Heavy-chain and light-chain changes in an antibody against a bacterial N-acetyltransferase

The target is an N-acetyltransferase from Nocardioides; the sequence shown may be one domain of it.

Target sequence: MDVTVQENAAAHRYEAVDETGAVAGFVEFVDHRGTRLLFHTEVDDAYEGQGVGGALARQVLDQALAAGLDVRVTCPFLTSWIGRHPEYADKVTLG

Starting antibody, heavy-chain and light-chain variable domains, each numbered sequentially from its first residue: VH: QVQLVQSGAEVKKPGESVKVSCKASGYTLFIGLPHWVRQAPGQGLEWMGWIHSEFGFLQYNEKFKGRVTITADKSTSTAYMELSSLRSEDTAVYYCARLSPFRDYWGQGTTVTVSS VL: DIQMTQSPSSLSASVGDRVTITCKASQNVKQKDAWYQQKPGKAPKLLISSFSSLKSGVPSRFSGSGSGTDFTLTISSLQPEDFATYFCQQEKDGSYTFGQGTKVEIK

Modelled complex:
């Protein structure tokens, strides 16, 4: 399934949206002095097994890093995902 | 399993303050951003605000600006809502909740009665 | 300044009836809408989000539709456990607004 990640800054989350605009998953964040802390992830049960979690993780990390943010990850989902995708491990702070 | 357990019922007089607690369990840290929602007897739901426990970041419904304080303690996984200068119109059930596009978890509610 | 208007405010229906509840927002909801069910003495429960996305554990007789500012909740064949109050809700810019509610009562 193809999703596009969009930032909802006022709600403090990244949202993965499908072609209809429905939210399929999200990552919650908070900003403090140039650090973006990614602390919680959910994927809608209706989209399980369709690659939404991986697309969400990759696009969120890519967008946050491209924005020049200092990225910190405490979210269990993203921590596990980064463990399986080491190309991101040196680009973020885990814990 | 995520659970939100709230403090017990309160009876208050006009002009006093009330502080309701909401303890989260089921994850190692407070998950999501806690919201507070109230419901007066026979009335609808009214969102009051939310807070992030780590940084104290918060957003309030403008209706309550100046009277509501929402705080959180990460070490105890507990959120608090304090409403000051109580009026009889503040008599309601107060819920803490985790609200997201897919899932909701609600506390059991705390009845606050404001009467002279 | 977001307003959410539900119609009707209450209705009486029999088991087996098809029930439709409508919500109109003052601004485009941009798929950030929801429907909640609340039974007396209980906390609300999320049923549907993003117009038509049915949540896990919600019976298939519940459905939603809509676009822009207008969206509906439909119960195709009302059951005894469906007599409750239903609220629409919108999230915009991190703030939440609920409709006034629709009470569904037994006829």
């Amino acid at each position: 399934m193809d999703v596009t990640v969009q930032e909802n800054a006022a709600a403090h989350r990244y949202e993965a949206v499908d072609e209809t605009g429905a939210v399929a998953g999200f990552v919650e964040f908070v900003d403090h002095r140039g650090t973006r802390l990614l602390f919680h992830t959910e994927v809608d049960d209706a989209y399980e097994g369709q690659g939404v979690g991986g697309a969400l993780a990759r696009q969120v990390l890519d967008q946050a890093l491209a924005a020049g943010l200092d990225v910190r990850v405490t979210c269990p989902f993203l921590t596990s995902w980064i463990g399986r995708h080491p190309e991101y491990a040196d680009k973020v702070t885990l814990g | 399993q995520v659970q939100l357990v709230q403090s017990g019922a309160e009876v208050k007089k006009p002009g006093e303050s009330v502080k309701v607690s909401c303890k989260a369990s089921g994850y190692t840290l407070f998950i999501g951003l806690p919201h507070w929602v109230r419901q007066a007897p026979g009335q609808g739901l009214e969102w009051m605000g939310w807070i992030h426990s780590e940084f104290g970041f918060l957003q309030y419904n403008e209706k309550f600006k100046g009277r509501v304080t929402i705080t959180a303690d990460k070490s105890t996984s507990t959120a608090y809502m304090e409403l000051s200068s109580l009026r009889s119109e503040d008599t309601a059930v107060y819920y803490c909740a985790r609200l997201s596009p897919f899932r909701d978890y609600w506390g059991q509610g705390t009845t606050v009665t404001v009467s002279s | 300044d977001i307003q959410m208007t539900q119609s009707p405010s209450s209705l009486s229906a029999s088991v087996g009836d098809r029930v439709t509840i409508t919500c109109k927002a003052s601004q485009n909801v941009k798929q950030k809408d929801a429907w909640y069910q609340q039974k007396p003495g209980k906390a609300p429960k999320l049923l549907i989000s993003s117009f038509s996305s049915l949540k896990s554990g919600v019976p298939s007789r519940f459905s939603g539709s809509g676009s822009g500012t207008d969206f509906t909740l439909t119960i195709s064949s009302l059951q005894p456990e469906d007599f409750a109050t239903y609220f629409c809700q919108q999230e915009k810019d991190g703030s939440y607004t609920f409709g006034q509610g629709t009470k569904v009562e037994i006829k």

Every structure and every outcome below is computed by a structure prediction model, and none has been checked by experiment.

Mutant 1. The change is R98Q in the heavy-chain, in CDR-H3, made on the starting antibody, which is the first reference. It is predicted to impair binding severely, so the reference stays. R98 forms salt bridges with the target's E28 and E42 and hydrogen-bonds to its H40, all on strands. For Q98 the model finds no reliable placement. Glutamine is polar but uncharged, so it cannot replace the salt bridges, which probably accounts for much of the loss.

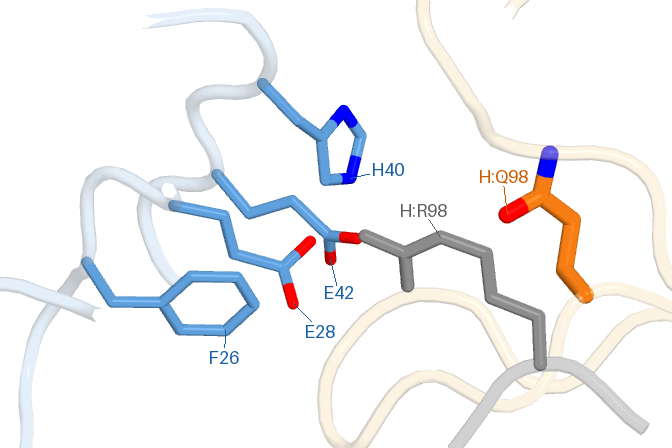
Heavy-chain R98Q near target residues F26, E28, H40 and E42, with the old side chain in gray, the new one in orange and the target in blue. Only one of the repeated predictions is pictured each time, with dashes for its possible hydrogen bonds; a bond that most other predictions lack is treated as absent in the text.

Mutant 2. Here the light-chain takes Q31K, in CDR-L1. Predicted binding is essentially unchanged, and the reference is kept. Q31 lies against G21 and A22 in a target loop. K31 keeps both contacts and adds T20, including a hydrogen bond. No acidic partner appears among these contacts, which may be why the added charge brings no clear benefit.

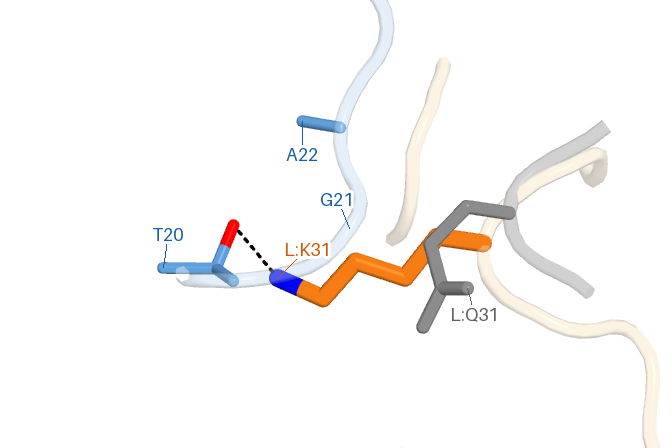
Light-chain Q31K beside target residues T20, G21 and A22.

Mutant 3. Four heavy-chain changes arrive together: G32I in CDR-H1, H52W in CDR-H2, and F102K and R103N in CDR-H3. Together they are expected to hurt binding badly; the reference stands. F102 had covered a broad patch from V23 to F26 and from E42 to D44, R103 had paired with E42 and D45, and H52 had rested on V30 and F39, while G32 made only slight contact. None of the new side chains is placed reliably. Losing an aromatic ring and a positive charge may both matter, but this mutant cannot divide the blame.

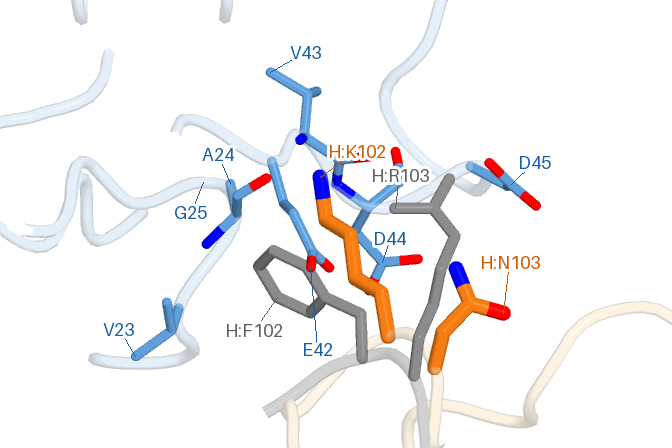
Heavy-chain F102K and R103N, shown on the earlier design's pose, near target residues V23, A24, G25, E42, V43, D44 and D45.

Mutant 4. The light-chain change D93S, in CDR-L3, leaves predicted binding about where it was, so the reference does not move. D93 packs against A10 on a target helix. S93 only grazes N8, A10 and A11, while light-chain Q31 gains contact with T20. D93 had no charged partner here, so its charge may count for little.

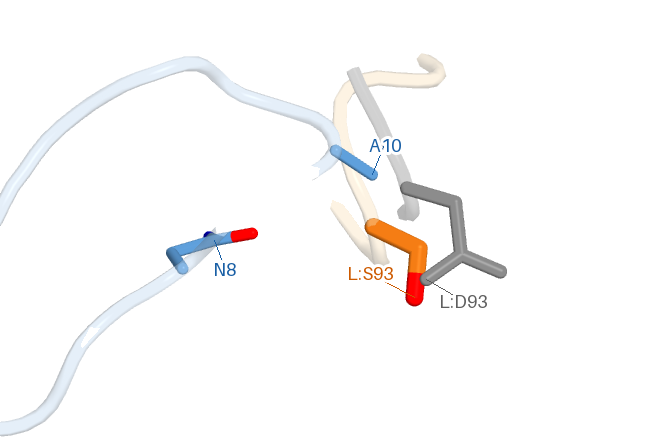
Light-chain D93S beside target residues N8 and A10.

Mutant 5. The heavy-chain now carries G32Y, F55Y, S100K and F102K at once. This set is predicted to diminish binding greatly, and the reference remains in place. F55 had packed on V30, H32 and L37; S100 had touched F26 and hydrogen-bonded to E42; F102 had filled its broad patch; G32 had made little contact. The model gives no dependable position for any replacement. A charged lysine is a poor stand-in for a phenylalanine among nonpolar neighbours, yet the four effects remain tangled.

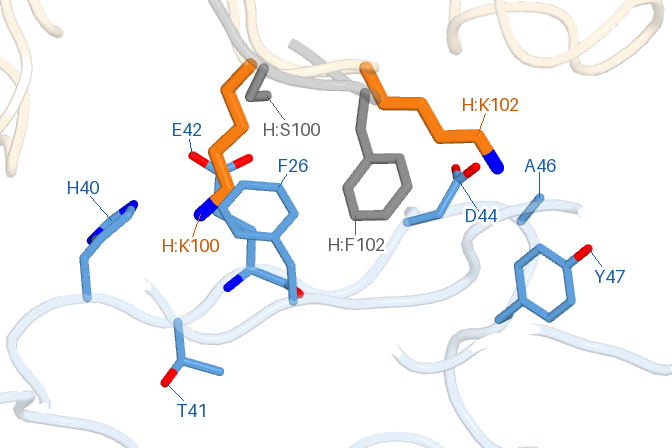
Heavy-chain S100K and F102K, shown on the earlier design's pose, near target residues F26, H40, T41, E42, D44, A46 and Y47.

Mutant 6. In the light-chain, S53N alters CDR-L2. The model sees no real difference in binding, and the reference carries on. S53 hydrogen-bonds to the target's D44, whereas N53 makes only glancing contact with A22, V23, D44 and Y47. That single hydrogen bond therefore seems to carry little weight in this setting.

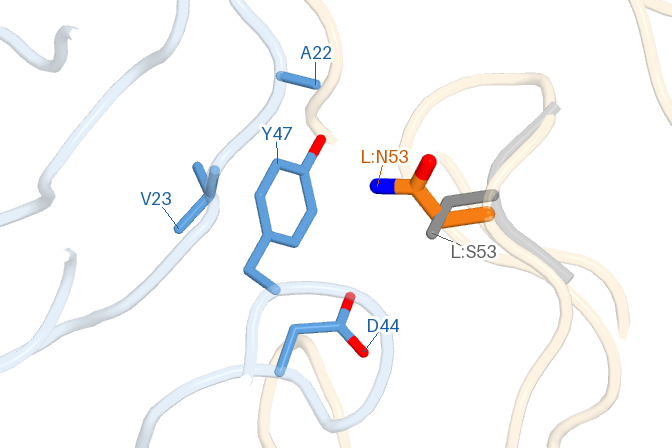
Light-chain S53N near target residues A22, V23, D44 and Y47.

Mutant 7. Also in CDR-L2, light-chain K55 becomes asparagine: K55N. Predicted binding is weaker, and the change is not kept. K55 forms a salt bridge with D44 in a target loop; N55 has no reliable placement. Asparagine has no charge to offer the aspartate, a likely reason for the drop.

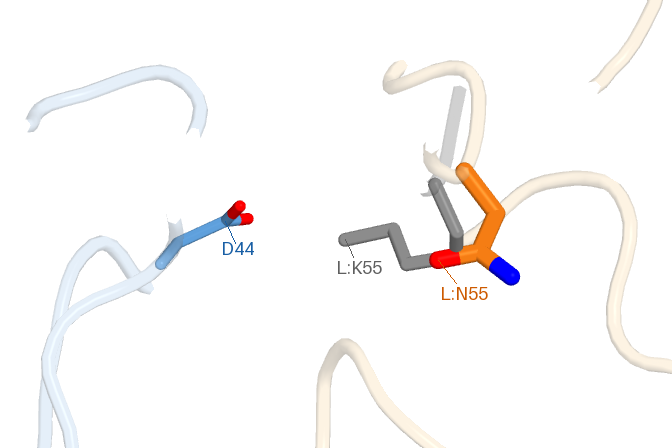
Light-chain K55N facing target residue D44.

Mutant 8. The heavy-chain change H52V, in CDR-H2, is predicted to improve binding, and the mutant becomes the new reference. The contacts do not explain this well. H52 had packed on V30 and F39, while V52 packs on H12 instead. Elsewhere, heavy-chain F55 loses L37, and light-chain S53 and K55 both lose their bonds to D44. On contacts alone, one might have guessed the opposite.

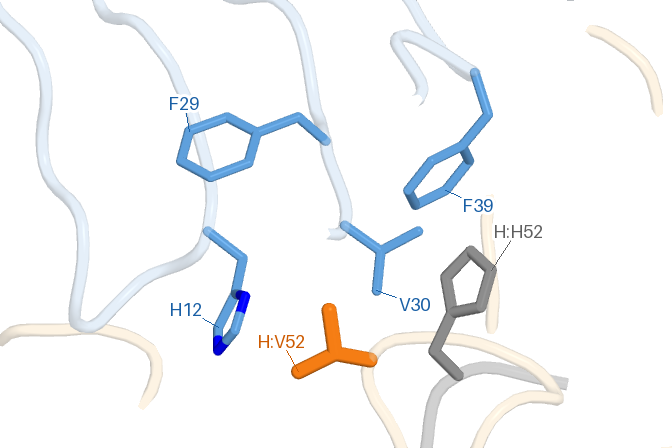
Heavy-chain H52V near target residues H12, F29, V30 and F39.

Mutant 9. On the new reference, heavy-chain P101 in CDR-H3 is replaced: P101L. The change is predicted to boost binding by a large margin, and it is carried forward. P101 had merely brushed F26. L101 packs on R13, V23 and F26, and light-chain S53 and K55 regain their bonds to D44. Leucine's larger nonpolar side chain probably suits V23 and F26 better.

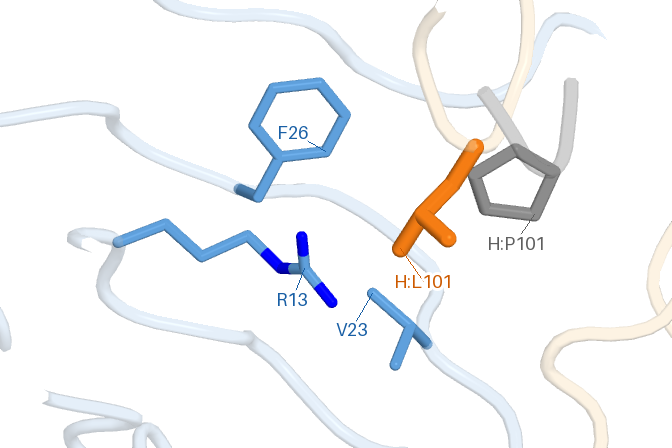
Heavy-chain P101L beside target residues R13, V23 and F26.

Mutant 10. Four heavy-chain changes are added together: G32K in CDR-H1, and F55V, F57Y and L58V in CDR-H2. Predicted binding is stronger, and all four join the reference. K32 now packs on F39 and hydrogen-bonds to the backbone of T74. V55 touches H32 and L37, and Y57 packs on H12 and V30, where F57 had made only slight contact. Residue 58 has no steady target contact before or after. L33 and W50 also gain packing, and V52 moves from H12 to V30, although light-chain S53 loses D44. The added contacts fit the gain, but no single change can claim it.

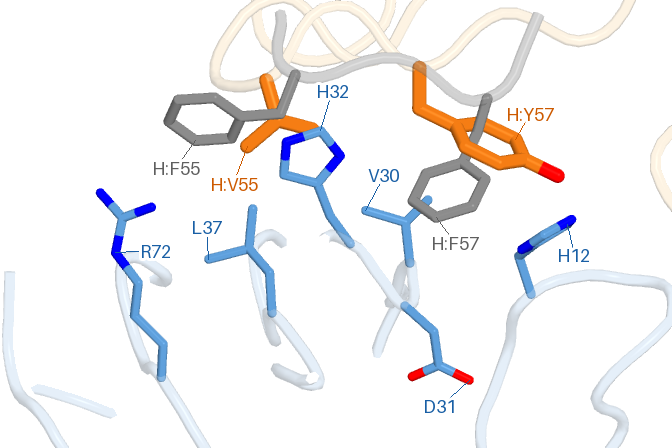
Heavy-chain F55V and F57Y, with the old binder laid onto the new pose, near target residues H12, V30, D31, H32, L37 and R72.

Mutant 11. This one combines heavy-chain W50T, R98H and S100W with light-chain E91Y. It is expected to hurt binding drastically, and the reference is unchanged. Lost from view are W50's packing on H12, R98's salt bridges with E28 and E42, S100's hydrogen bond to E42, and light-chain E91's salt bridge with R13; no replacement is placed confidently. Histidine is a weaker positive partner than arginine, which may contribute, but the shares cannot be separated.

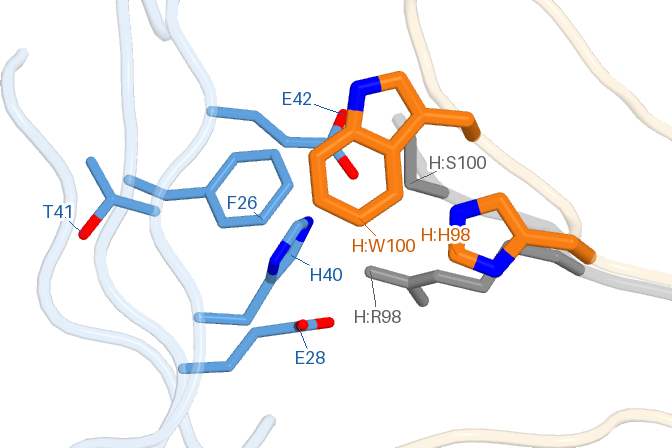
Heavy-chain R98H and S100W, shown on the earlier design's pose, near target residues F26, E28, H40, T41 and E42.

Mutant 12. Light-chain Q31K returns, this time on the improved reference. Once more the predicted effect is close to nil, and the reference holds. Q31 hydrogen-bonds to the backbone of T20 and packs on A22. K31 preserves both, adding a bond to T20's side chain and contact with G21. Both residues reach the same spot, so the swap gives little to choose between.

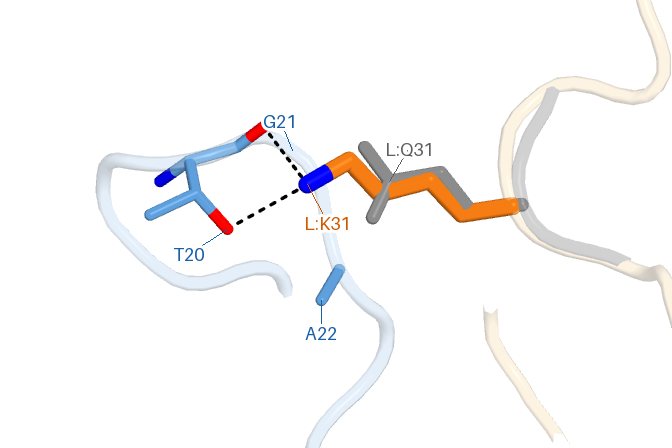
Light-chain Q31K in the later design, beside target residues T20, G21 and A22.

Mutant 13. Heavy-chain S100Y places a large aromatic residue in CDR-H3. It is predicted to impair binding severely, and the reference is retained. Yet Y100 itself makes more contacts than S100, which only hydrogen-bonds to E42: it packs on F26, H40 and E42 and hydrogen-bonds to H40. The cost shows elsewhere, as E54 loses T74, Y57 loses H12 and R103 loses the backbone of V43. Tyrosine's bulk probably disturbs its surroundings.

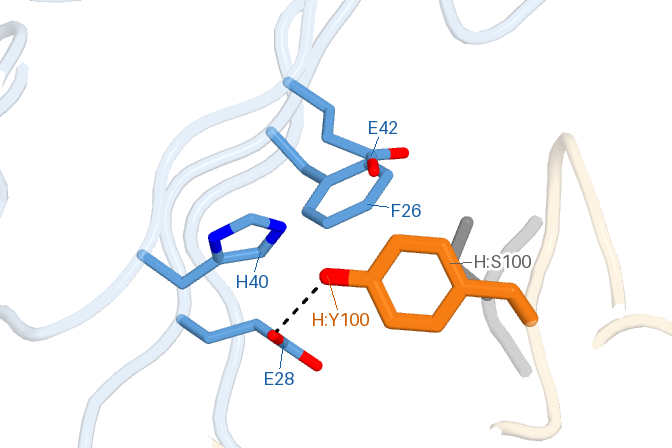
Heavy-chain S100Y near target residues F26, E28, H40 and E42.

Mutant 14. The light-chain takes K30N, Q31K and K32L in CDR-L1, plus D93S in CDR-L3. Predicted binding is weaker, so none is adopted. K32 gives up its salt bridge with E15, K31 barely reaches G21, and S93 only skims A10; residue 30 touches nothing steadily in either version. K55 also loses its salt bridge with D44, while F51, S52 and S53 gain contacts. Losing K32's charge is a plausible cause, though not isolated here.

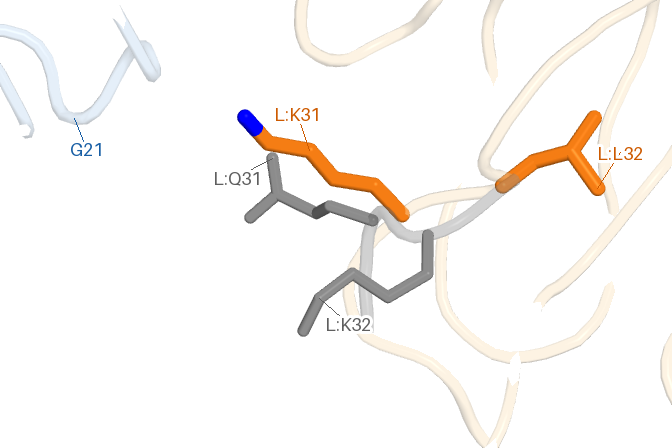
Light-chain Q31K and K32L, with the old binder laid onto the new pose, near target residue G21.

Mutant 15. Heavy-chain F102G removes a whole side chain from CDR-H3. The change is predicted to diminish binding drastically, and F102 stays in the reference. The phenylalanine packs on V23, A24, G25, F26, E42, V43 and D44; G102 has no reliable placement. Glycine has no side chain to cover that patch, the probable reason for the loss.

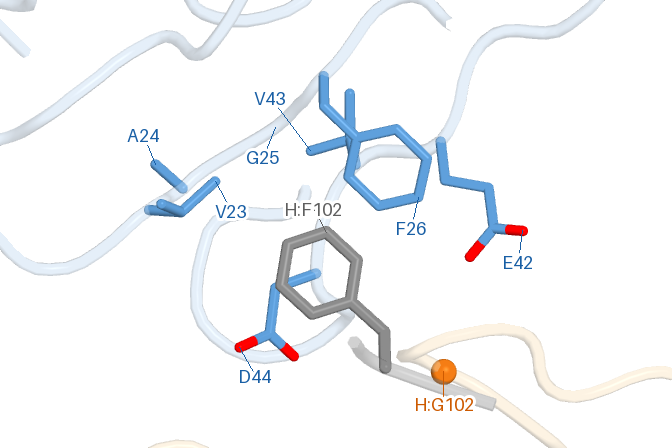
Heavy-chain F102G, shown on the earlier design's pose, near target residues V23, A24, G25, F26, E42, V43 and D44.

Mutant 16. Light-chain K32L now stands alone. It is expected to hurt binding, and the reference is kept. K32 sits close to R13, a like charge, but forms a salt bridge with E15. L32 has no steady target contact. Other light-chain residues gain contacts with D44 and A11, while heavy-chain Y57 and L101 lose some packing. Uncharged leucine cannot pair with E15, which likely outweighs any relief from R13.

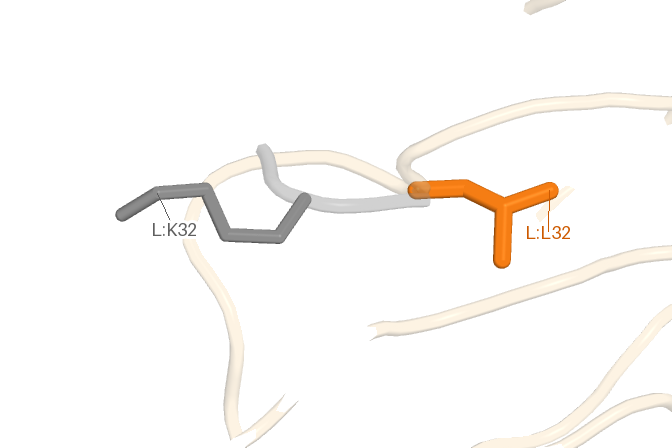
Light-chain K32L, with the old binder laid onto the new pose; no target residue is close enough to be drawn.

Mutant 17. Heavy-chain V52P revisits CDR-H2. Predicted binding is far weaker, and V52 is retained. V52 packs on V30 and F39; P52 only grazes F39. Around it, L33 loses F39, W50 loses H12, and K32 trades the backbone of T74 for a salt bridge with E28. Both residues are nonpolar, so polarity is not the issue; proline's rigid ring may simply fit less well.

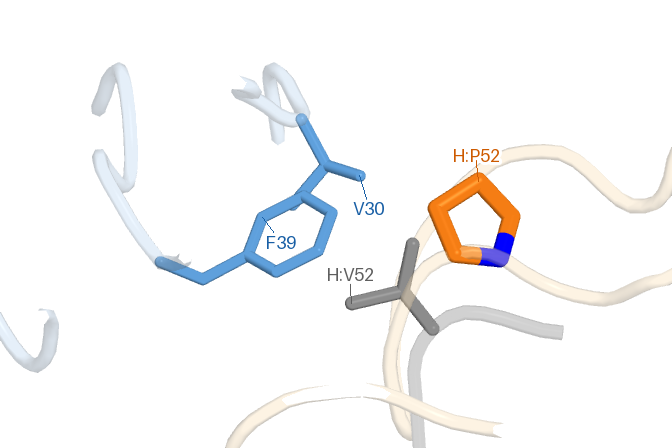
Heavy-chain V52P near target residues V30 and F39.

The best design overall is therefore the mutant 10 antibody, predicted to bind far more strongly than the start. It carries heavy-chain G32K, H52V, F55V, F57Y, L58V and P101L, with the light-chain unchanged.

Final antibody, heavy-chain and light-chain variable domains: VH: QVQLVQSGAEVKKPGESVKVSCKASGYTLFIKLPHWVRQAPGQGLEWMGWIVSEVGYVQYNEKFKGRVTITADKSTSTAYMELSSLRSEDTAVYYCARLSLFRDYWGQGTTVTVSS VL: DIQMTQSPSSLSASVGDRVTITCKASQNVKQKDAWYQQKPGKAPKLLISSFSSLKSGVPSRFSGSGSGTDFTLTISSLQPEDFATYFCQQEKDGSYTFGQGTKVEIK

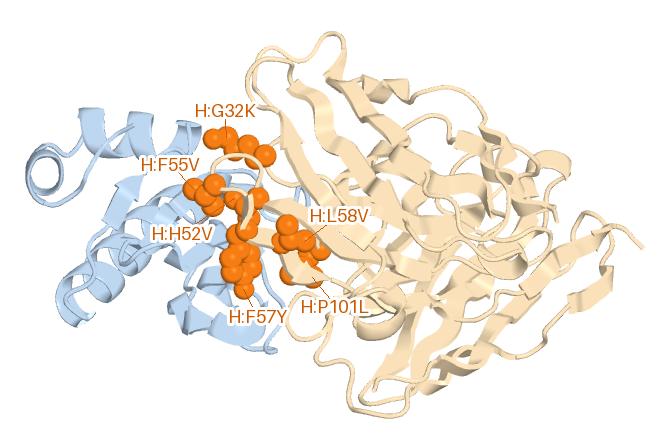
The whole final complex, with the target in pale blue, the binder in pale orange and the side chains that differ from the start as orange spheres.

What this target wants from a binder

The predictions favor a heavy-chain CDR-H3 that joins charge to nonpolar packing. Position 98 needs arginine for E28 and E42, and position 102 a large aromatic such as phenylalanine over the patch around V23 to F26; glycine fails there. Leucine at 101 extends that packing. Position 100 is best left small, since tyrosine is costly despite its extra contacts. R103 and W50 look worth keeping, but they were changed only in groups.

In CDR-H2, valine at 52 is favored over histidine and proline. Lysine at 32, valine at 55 and tyrosine at 57 work as a set, their separate merits unknown.

On the light-chain, K32 and K55 should keep their positive charge, facing E15 and D44. Positions 31, 53 and 93 tolerated the single changes tried, so they offer room for variation. Above all, avoid removing charges that pair with the target's acidic residues, and do not judge a change by its own new contacts alone.